Nanobody substitutions against a bacterial HypC/HybG/HupF family hydrogenase formation chaperone

Target sequence: MCLAVPAKIVAIEADTATIDVDGVRRPVNVSLVRDPKVGEYVIVHAGFAIQKWSESDVDEWRKIQEEMHSLE

Starting nanobody sequence: QVQLQESGGGLVQAGGSLRLSCAASGRTSSLFLMGWFRQAPGKEREFVAAIIWGIDRTNYADSVKGRFTISRDNAKNTVYLQMNSLKPEDTAVYYCAAADEDNSGGTFDYWGQGTQVTVSS

Predicted structure:
């Protein structure tokens, strides 16, 4: 299942960030997002961060995930 | 199996404008991202601008923001870079680059040969 999951930036070196998704860490290219910072969330596609999400965007996403589980 | 061909480079006076084009051909259906980089003599290649298919997102280097505009013609698989208010420091070889969504490496998979832009003072 391919889901758009926000990934937390935990480290940045030049144009490469390390992201964390549920304890799994991987590199991502952040050259497409403005002013990336550790602690921010991004949406990743094909190894690129393509959008930054605010904490409210992440909270909204979590609410949607909980609603999807309640429909099972 | 994607080929990128730049055009539109040349000599222009400071304060002038120039429009670069990059046409993609070949197996372009999985491209999701195209953009521009530039390299001045003796300097490392630097990001200029990019546009992402489908979500209408653009991004620019701080040094060109407000002066350059990237756009796409979906019907032609062509990306444009409109460069206004050009400065001598914009002098460089400009490269078109594209990324394939099937590659998860976070790299630009395809590059053009480059087109020279020279801005005289």
């Amino acid at each position: 299942m391919c889901l758009a999951v926000p990934a937390k930036i935990v480290a940045i070196e030049a144009d490469t960030a390390t992201i964390d998704v549920d304890g799994v860490r991987r590199p991502v290219n952040v050259s497409l997002v403005r002013d990336p910072k550790v602690g921010e969330y991004v949406i990743v596609h094909a190894g690129f961060a393509i959008q930054k999400w605010s904490e409210s965007d992440v909270d909204e996403w979590r609410k949607i995930q909980e609603e999807m589980h309640s429909l099972e | 199996q994607v080929q990128l061909q730049e055009s539109g480079g040349g000599l222009v006076q400071a304060g002038g404008s120039l429009r670069l084009s990059c046409a993609a051909s070949g197996r372009t259906s999985s491209l999701f991202l195209m953009g521009w980089f530039r390299q001045a003599p003796g300097k490392e290649r630097e990001f200029v601008a990019a546009i992402i298919w489908g979500i209408d997102r653009t991004n620019y280097a701080d040094s060109v923001k407000g002066r350059f505009t990237i756009s796409r013609d979906n019907a032609k698989n062509t990306v444009y870079l409109q460069m206004n208010s050009l400065k001598p420091e914009d002098t460089a070889v400009y490269y078109c680059a594209a990324a394939d969504e099937d590659n998860s490496g976070g790299t630009f998979d395809y590059w053009g040969q480059g087109t020279q832009v020279t801005v005289s003072s």

The site on the target comprises strand residues Thr16, Pro27, Val28, Asn29, His45, Phe48, Ile50 and Gln51, and loop residues Ser31, Leu32, Arg34, Ala46 and Gly47. Numbering is sequential along each chain and follows no antibody scheme. All structures and effects on binding here come from computational predictions, not measurements. Each mutant is made from, and compared with, the baseline, the best design so far. The first baseline is the starting nanobody, which has no reliably predicted binding mode.

Mutant 1. Leu33 to Ile (CDR1), Arg57 to Gln (CDR2), and Gly105 to Glu and Gly106 to Pro (CDR3) together increase predicted affinity, and this becomes the baseline. A defined complex emerges. Ile33 rests on target Phe48, while Gln57 lies against target Ile50 and hydrogen-bonds to its backbone. Pro106 covers target Gly47 and Phe48 and makes a backbone hydrogen bond to target Asn29. Glu105 has no persistent contact. Proline may stiffen the loop, but the individual contributions cannot be separated.

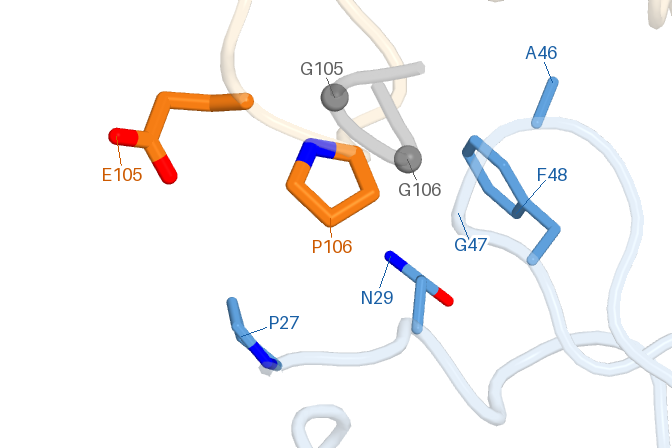
Gly106 to Pro and Gly105 to Glu near target Asn29, Gly47 and Phe48, with old side chains gray, new ones orange and target residues blue. Each close-up shows one of several predicted models, with close polar atoms joined by dashes; the discussion ignores those that don't recur across predictions.

Mutant 2. With Ala50 to Val (CDR2) and Phe108 to Leu (CDR3), predicted affinity decreases, so the baseline stays. Binder Ala50 only grazes target Leu32, and Phe108 lies against target Leu32 and Phe48. The mutant cannot be placed with confidence. Valine may crowd a tight spot, or leucine may fit that hydrophobic surface poorly.

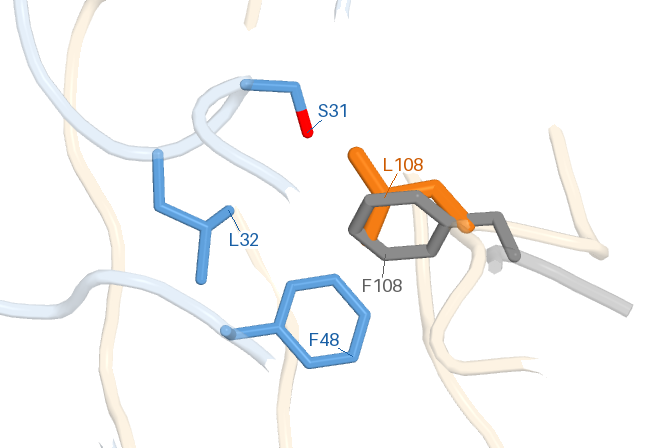
Phe108 to Leu, with target Ser31, Leu32 and Phe48.

Mutant 3. Phe32 to Ala (CDR1) plus Gln57 to Leu lowers predicted affinity and is discarded. No dependable pose remains. The first substitution removes a ring that covers target His45, Ala46 and Phe48. The second removes the amide that bonds to the backbone of target Ile50, something a leucine side chain cannot do. This mutant alone cannot show which loss matters.

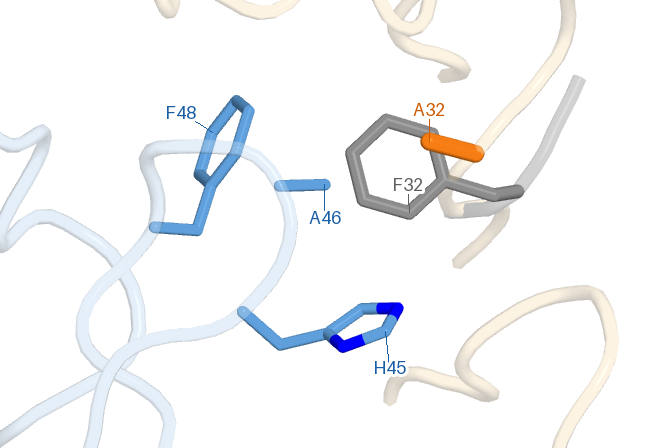
Phe32 to Ala, with target His45, Ala46 and Phe48.

Mutant 4. Ile55 to Leu (CDR2) leaves predicted affinity about the same and is not kept. Isoleucine brushes target Ile50, whereas leucine settles against target His45. Meanwhile, binder Asn59 stops packing against target Leu32. The two isomers appear to trade minor contacts evenly.

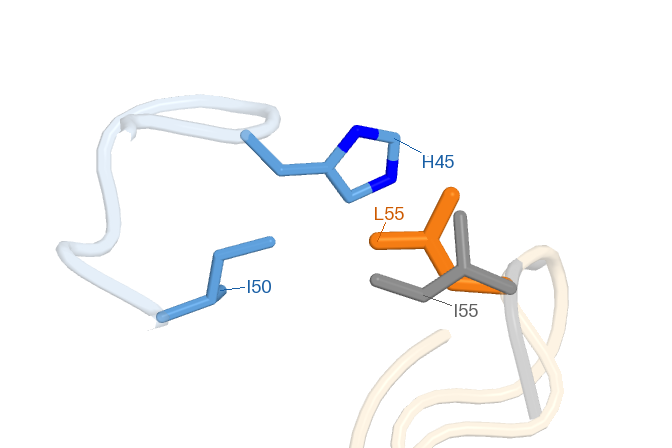
Ile55 to Leu, with target His45 and Ile50.

Mutant 5. Phe32 to Glu, Ile33 to Val, Asn59 to Asp (CDR2) and Thr107 to Leu (CDR3) sharply decrease predicted affinity, and none is retained. The binding mode becomes uncertain. In the baseline, Asn59 hydrogen-bonds to the backbone of target Leu32 and Ile50, and aspartate lacks its ability to donate such bonds. Glu32 also brings a charge toward target Phe48, and Val33 offers that ring less surface. Thr107 has only glancing contacts to lose.

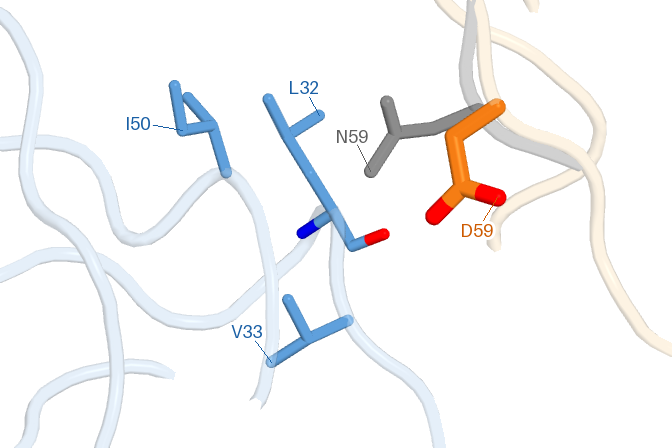
Asn59 to Asp, laid onto the baseline's pose, with target Leu32, Val33 and Ile50.

Mutant 6. Ala50 to Ile, Asn59 to Phe, Thr107 to Val and Phe108 to Gly produce a large decrease in predicted affinity and are dropped. No convincing complex forms. Phenylalanine cannot reproduce the hydrogen bonding of Asn59, and both it and the new isoleucine add bulk beside target Leu32. Glycine at 108 leaves no side chain to meet target Phe48. Any of these could contribute.

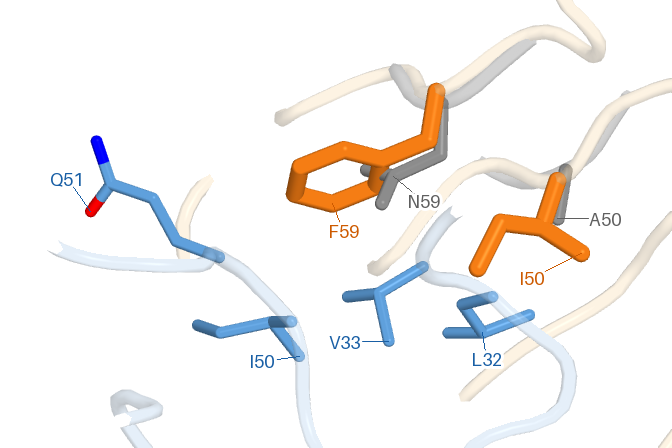
Asn59 to Phe and Ala50 to Ile, laid onto the baseline's pose, with target Leu32, Val33, Ile50 and Gln51.

Mutant 7. After Ile33 to Met, Ile52 to His (CDR2), Gln57 to Trp and Pro106 to Val, predicted affinity decreases steeply, and the baseline stands. The pose is no longer well defined. Histidine puts a polar ring where Ile52 meets target Leu32 and Ile50, and tryptophan replaces the amide of Gln57 with a much larger group. Methionine and valine are more flexible than the residues they replace near target Phe48. The cause may be shared.

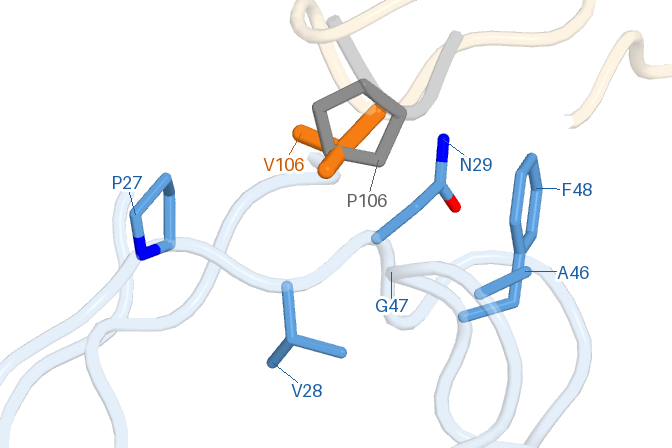
Pro106 to Val, with target Pro27, Val28, Asn29, Gly47 and Phe48.

Mutant 8. Phe32 to Ala with Asp100 to Glu (CDR3) increases predicted affinity, giving a new baseline. Binder Ala32 gives up the ring's packing and only skims target Ala46, as does Glu100, where aspartate had no lasting contact. Binder Ile33 and Ala50 now press on target Leu32, binder Ile52 moves from target Leu32 to His45, and framework Phe37 leaves target Ser31. Removing the ring may let the nanobody reseat. Since alanine is tolerated here, Gln57 to Leu becomes the likelier cause of the decrease in mutant 3.

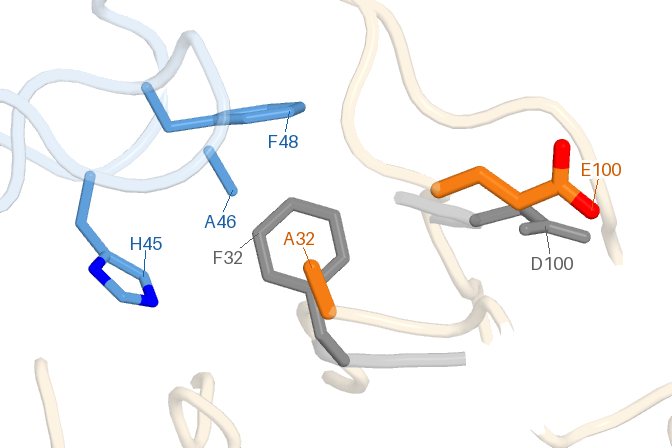
Phe32 to Ala and Asp100 to Glu, with target His45, Ala46 and Phe48.

Mutant 9. Ala32 to Tyr, Ile33 to Thr, Ile55 to Lys and Phe108 to Ala decrease predicted affinity greatly and are set aside. The mutant has no trustworthy pose. Ile33 and Phe108 both contact target Leu32 and Phe48 in the baseline, so smaller replacements probably weaken that hydrophobic cluster. Tyrosine also restores bulk at 32, and lysine brings a charge to where Ile55 meets target His45.

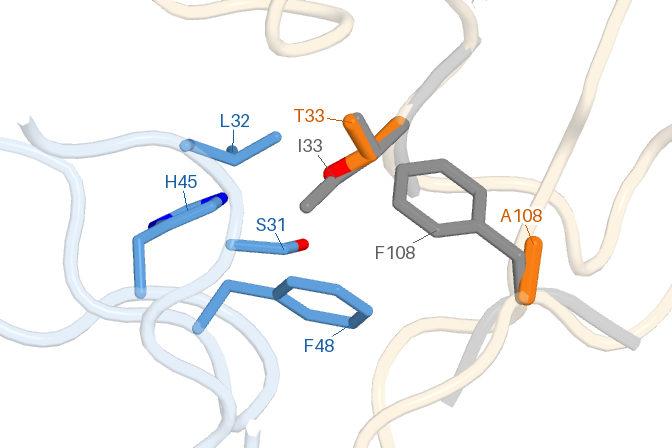
Ile33 to Thr and Phe108 to Ala, laid onto the baseline's pose, with target Ser31, Leu32, His45 and Phe48.

Mutant 10. Phe108 to Pro, on its own, increases predicted affinity and is carried forward. Proline keeps the contact with target Phe48 but no longer reaches target Leu32. Binder Ile33 shifts from target Leu32 to His45 and Ala46, and binder Ala32 also meets His45. In exchange, binder Ile52 loses its packing on that histidine, and binder Trp53 its backbone hydrogen bond to it. The compact ring may steady CDR3 while letting CDR1 sit closer.

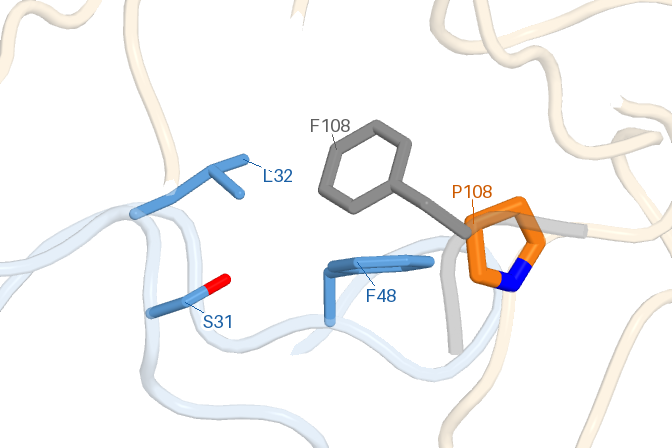
Phe108 to Pro, with target Ser31, Leu32 and Phe48.

Mutant 11. Ile55 to Leu, in this new background, makes no appreciable difference to predicted affinity and is not adopted. Isoleucine lightly touches target Ile50 and Gln51, and leucine lightly touches target Cys2 and Ile50. The position seems to lie at the rim, where side-chain shape matters little.

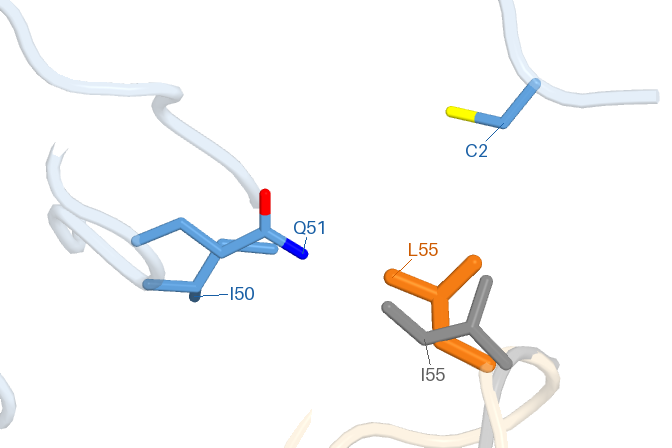
Ile55 to Leu, with target Cys2, Ile50 and Gln51.

Mutant 12. Ile33 to Phe, Gln57 to Lys, Ser104 to Ala (CDR3) and Pro106 to Tyr cause a large decrease in predicted affinity, leaving the baseline as it is. No clear binding mode survives. Ile33 fits against target His45, Ala46 and Phe48, and Pro106 now lies along target Thr16, Pro27, Val28 and Asn29, so aromatic rings may disturb either fit. Lysine is a poor mimic of Gln57, which now bonds to target Gln51 as well as the Ile50 backbone. Ser104 only skirts target Pro27 and Gly47.

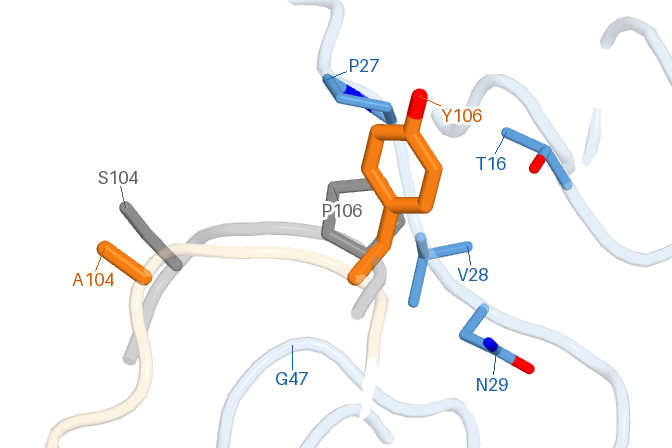
Pro106 to Tyr and Ser104 to Ala, with target Thr16, Pro27, Val28, Asn29 and Gly47.

Mutant 13. With Thr107 to Glu, predicted affinity is essentially unchanged, and threonine stays. Threonine grazes target Phe48, and glutamate grazes target Asn29 and Phe48. Accepting a charge suggests that this side chain is largely exposed, even though both its neighbours pack against the target.

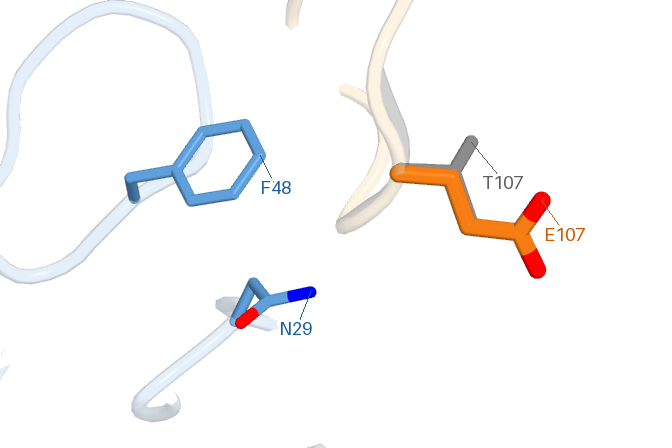
Thr107 to Glu, with target Asn29 and Phe48.

Mutant 14. Ile52 to Val and Ala99 to Val (CDR3) leave predicted affinity roughly level, so neither is kept. Position 52 still rests on target Ile50, and position 99 on target Phe48. Binder Ile33 loses contact with target Ala46, and binder Asn103 loses its backbone hydrogen bond to target Gly47, at no evident net cost. Modest size changes among aliphatic residues appear tolerable, at least as a pair.

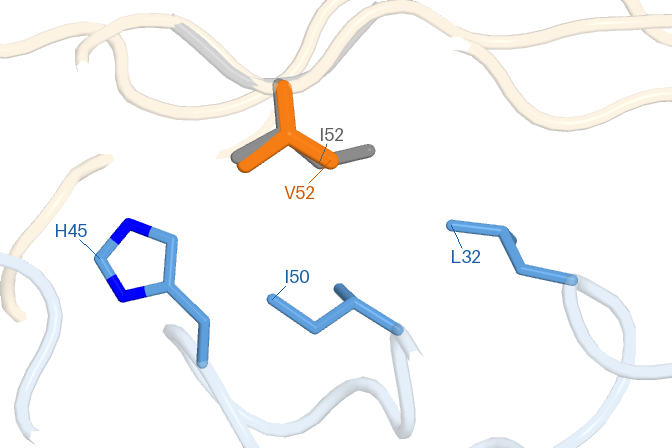
Ile52 to Val, with target Leu32, His45 and Ile50.

Mutant 15. Met34 to Val (CDR1), with Trp53 to Leu, Gly54 to Arg and Ile55 to Leu (CDR2), increases predicted affinity, and all four enter the baseline. The contacts do not explain the gain. Positions 34, 53 and 54 make no sustained target contact before or after, position 55 still just brushes target Ile50 and Gln51, and binder Asn59 loses its packing on target Leu32. Since Ile55 to Leu alone is neutral, the other substitutions are probably involved, perhaps through loop shape.

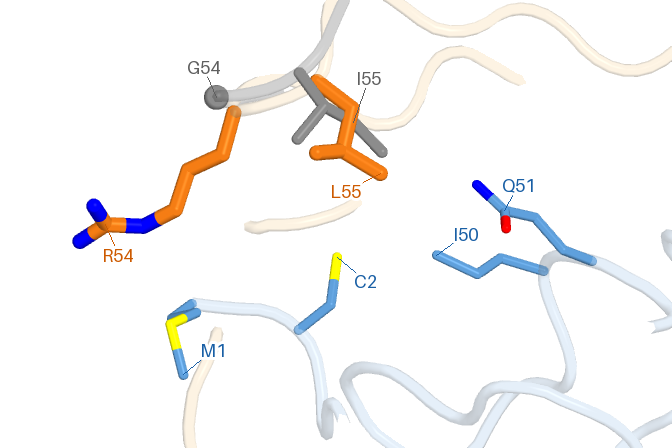
Ile55 to Leu and Gly54 to Arg, with target Met1, Cys2, Ile50 and Gln51.

Mutant 16. Ala32 to Gly, Gln57 to Val, Asn59 to Gly and Glu105 to Tyr strongly decrease predicted affinity and are not carried forward. The pose becomes unreliable. Both CDR2 amides are gone, removing their hydrogen bonds to target Leu32, Ile50 and Gln51, which is a plausible main cause. However, glycine at 32 also removes the methyl group that meets target His45, and tyrosine adds bulk where Glu105 skims target Ala46 and Gly47.

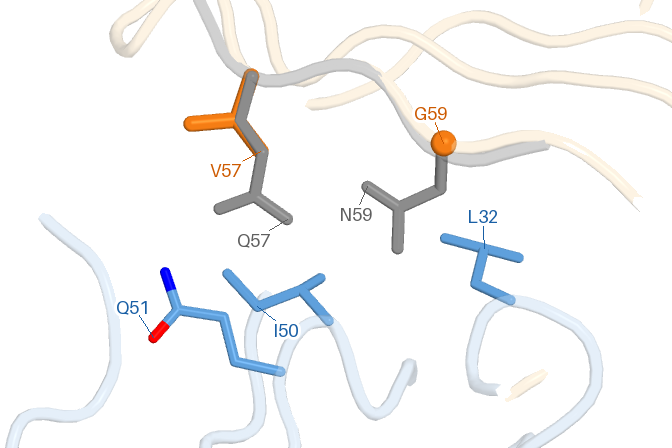
Asn59 to Gly and Gln57 to Val, laid onto the baseline's pose, with target Leu32, Ile50 and Gln51.

Mutant 17. Pro106 to Tyr alone decreases predicted affinity, so proline stays. Tyrosine contacts the same target residues, Thr16, Pro27, Val28 and Asn29, and keeps the backbone hydrogen bond to Asn29. With the contacts unchanged, the difference may lie in proline's restricted backbone, which could hold CDR3 in its bound shape.

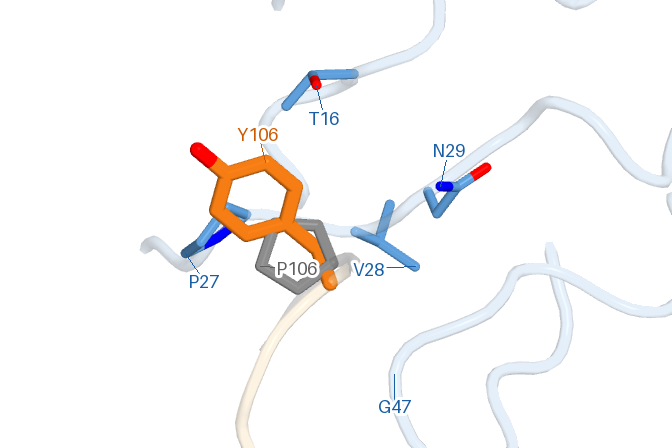
Pro106 to Tyr, with target Thr16, Pro27, Val28, Asn29 and Gly47.

Mutant 18. Leu55 to Phe has little effect on predicted affinity, and leucine is retained. Phenylalanine packs against target His45 and Ile50, where leucine only skims target Ile50 and Gln51. The extra contact at this rim position brings no evident benefit.

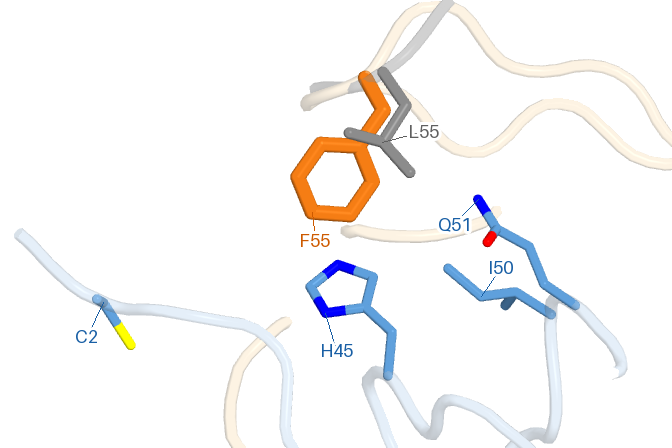
Leu55 to Phe, with target Cys2, His45, Ile50 and Gln51.

Mutant 19. Pro108 to Phe decreases predicted affinity, and the baseline is unchanged. The larger ring reaches target Leu32 as well as Phe48. Binder Ile33 swings back to target Leu32 and away from His45 and Ala46, and binder Ala32 also leaves His45, which binder Ile52 and Leu55 take up. This largely reverses mutant 10, supporting the inference that proline permits a better seating of CDR1.

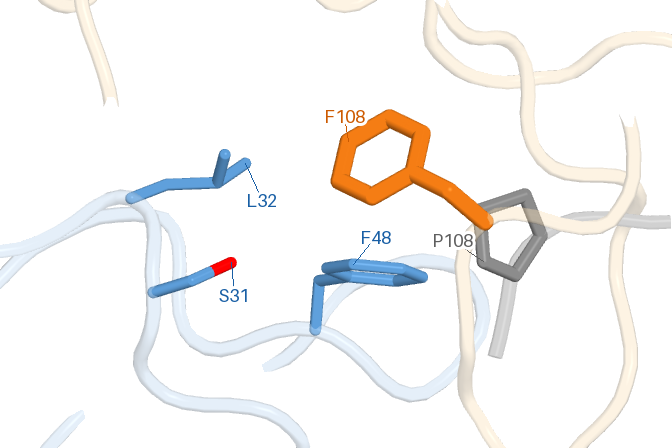
Pro108 to Phe, with target Ser31, Leu32 and Phe48.

The best design is mutant 15, which accumulates the substitutions of mutants 1, 8, 10 and 15. Its predicted affinity is far higher than that of the starting nanobody, and its interface is modelled with confidence.

Final sequence: QVQLQESGGGLVQAGGSLRLSCAASGRTSSLAIVGWFRQAPGKEREFVAAIILRLDQTNYADSVKGRFTISRDNAKNTVYLQMNSLKPEDTAVYYCAAAEEDNSEPTPDYWGQGTQVTVSS

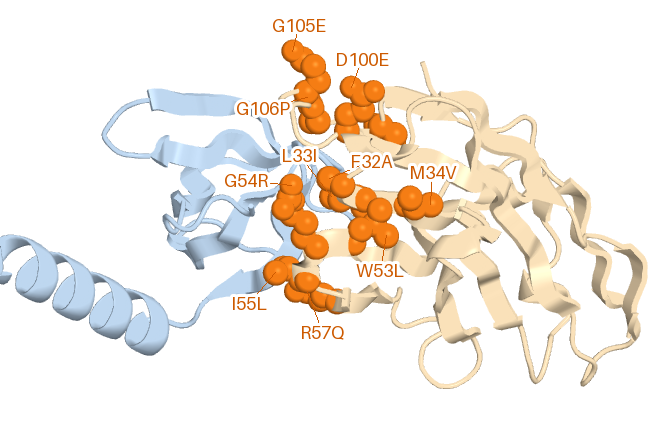
The whole final complex, with the target pale blue, the nanobody pale orange and side chains that differ from the start as orange spheres.

Against this target, the predictions favor compact nonpolar side chains around its His45, Ala46 and Phe48, supplied by binder Ala32, Ile33, Ala99 and Pro108. They also favor proline at binder 106, lying along target Thr16 and Pro27 through Asn29. The two prolines have the firmest support, since each outperforms an aromatic residue in a single substitution. Binder Ala50 and framework Phe47 meet target Leu32, and binder position 52 covers target Ile50 with a branched aliphatic side chain.

The favored polar contacts are mostly amides reaching the target backbone: binder Gln57 to Ile50 (also bonding to Gln51), Asn59 to Leu32 and Ile50, and Asn103 to Ala46. Framework Asp62 adds a salt bridge to target Arg34, though its contribution is untested. Binder positions 55 and 107 tolerate the single substitutions tried but gain nothing from them.

The predictions argue against aromatic rings at binder 106 and 108. They also argue against replacing Ile33, Gln57 or Asn59, or enlarging Ala50, although those changes are seen only in combinations. Adding contact with a larger side chain does not by itself increase predicted affinity at this site.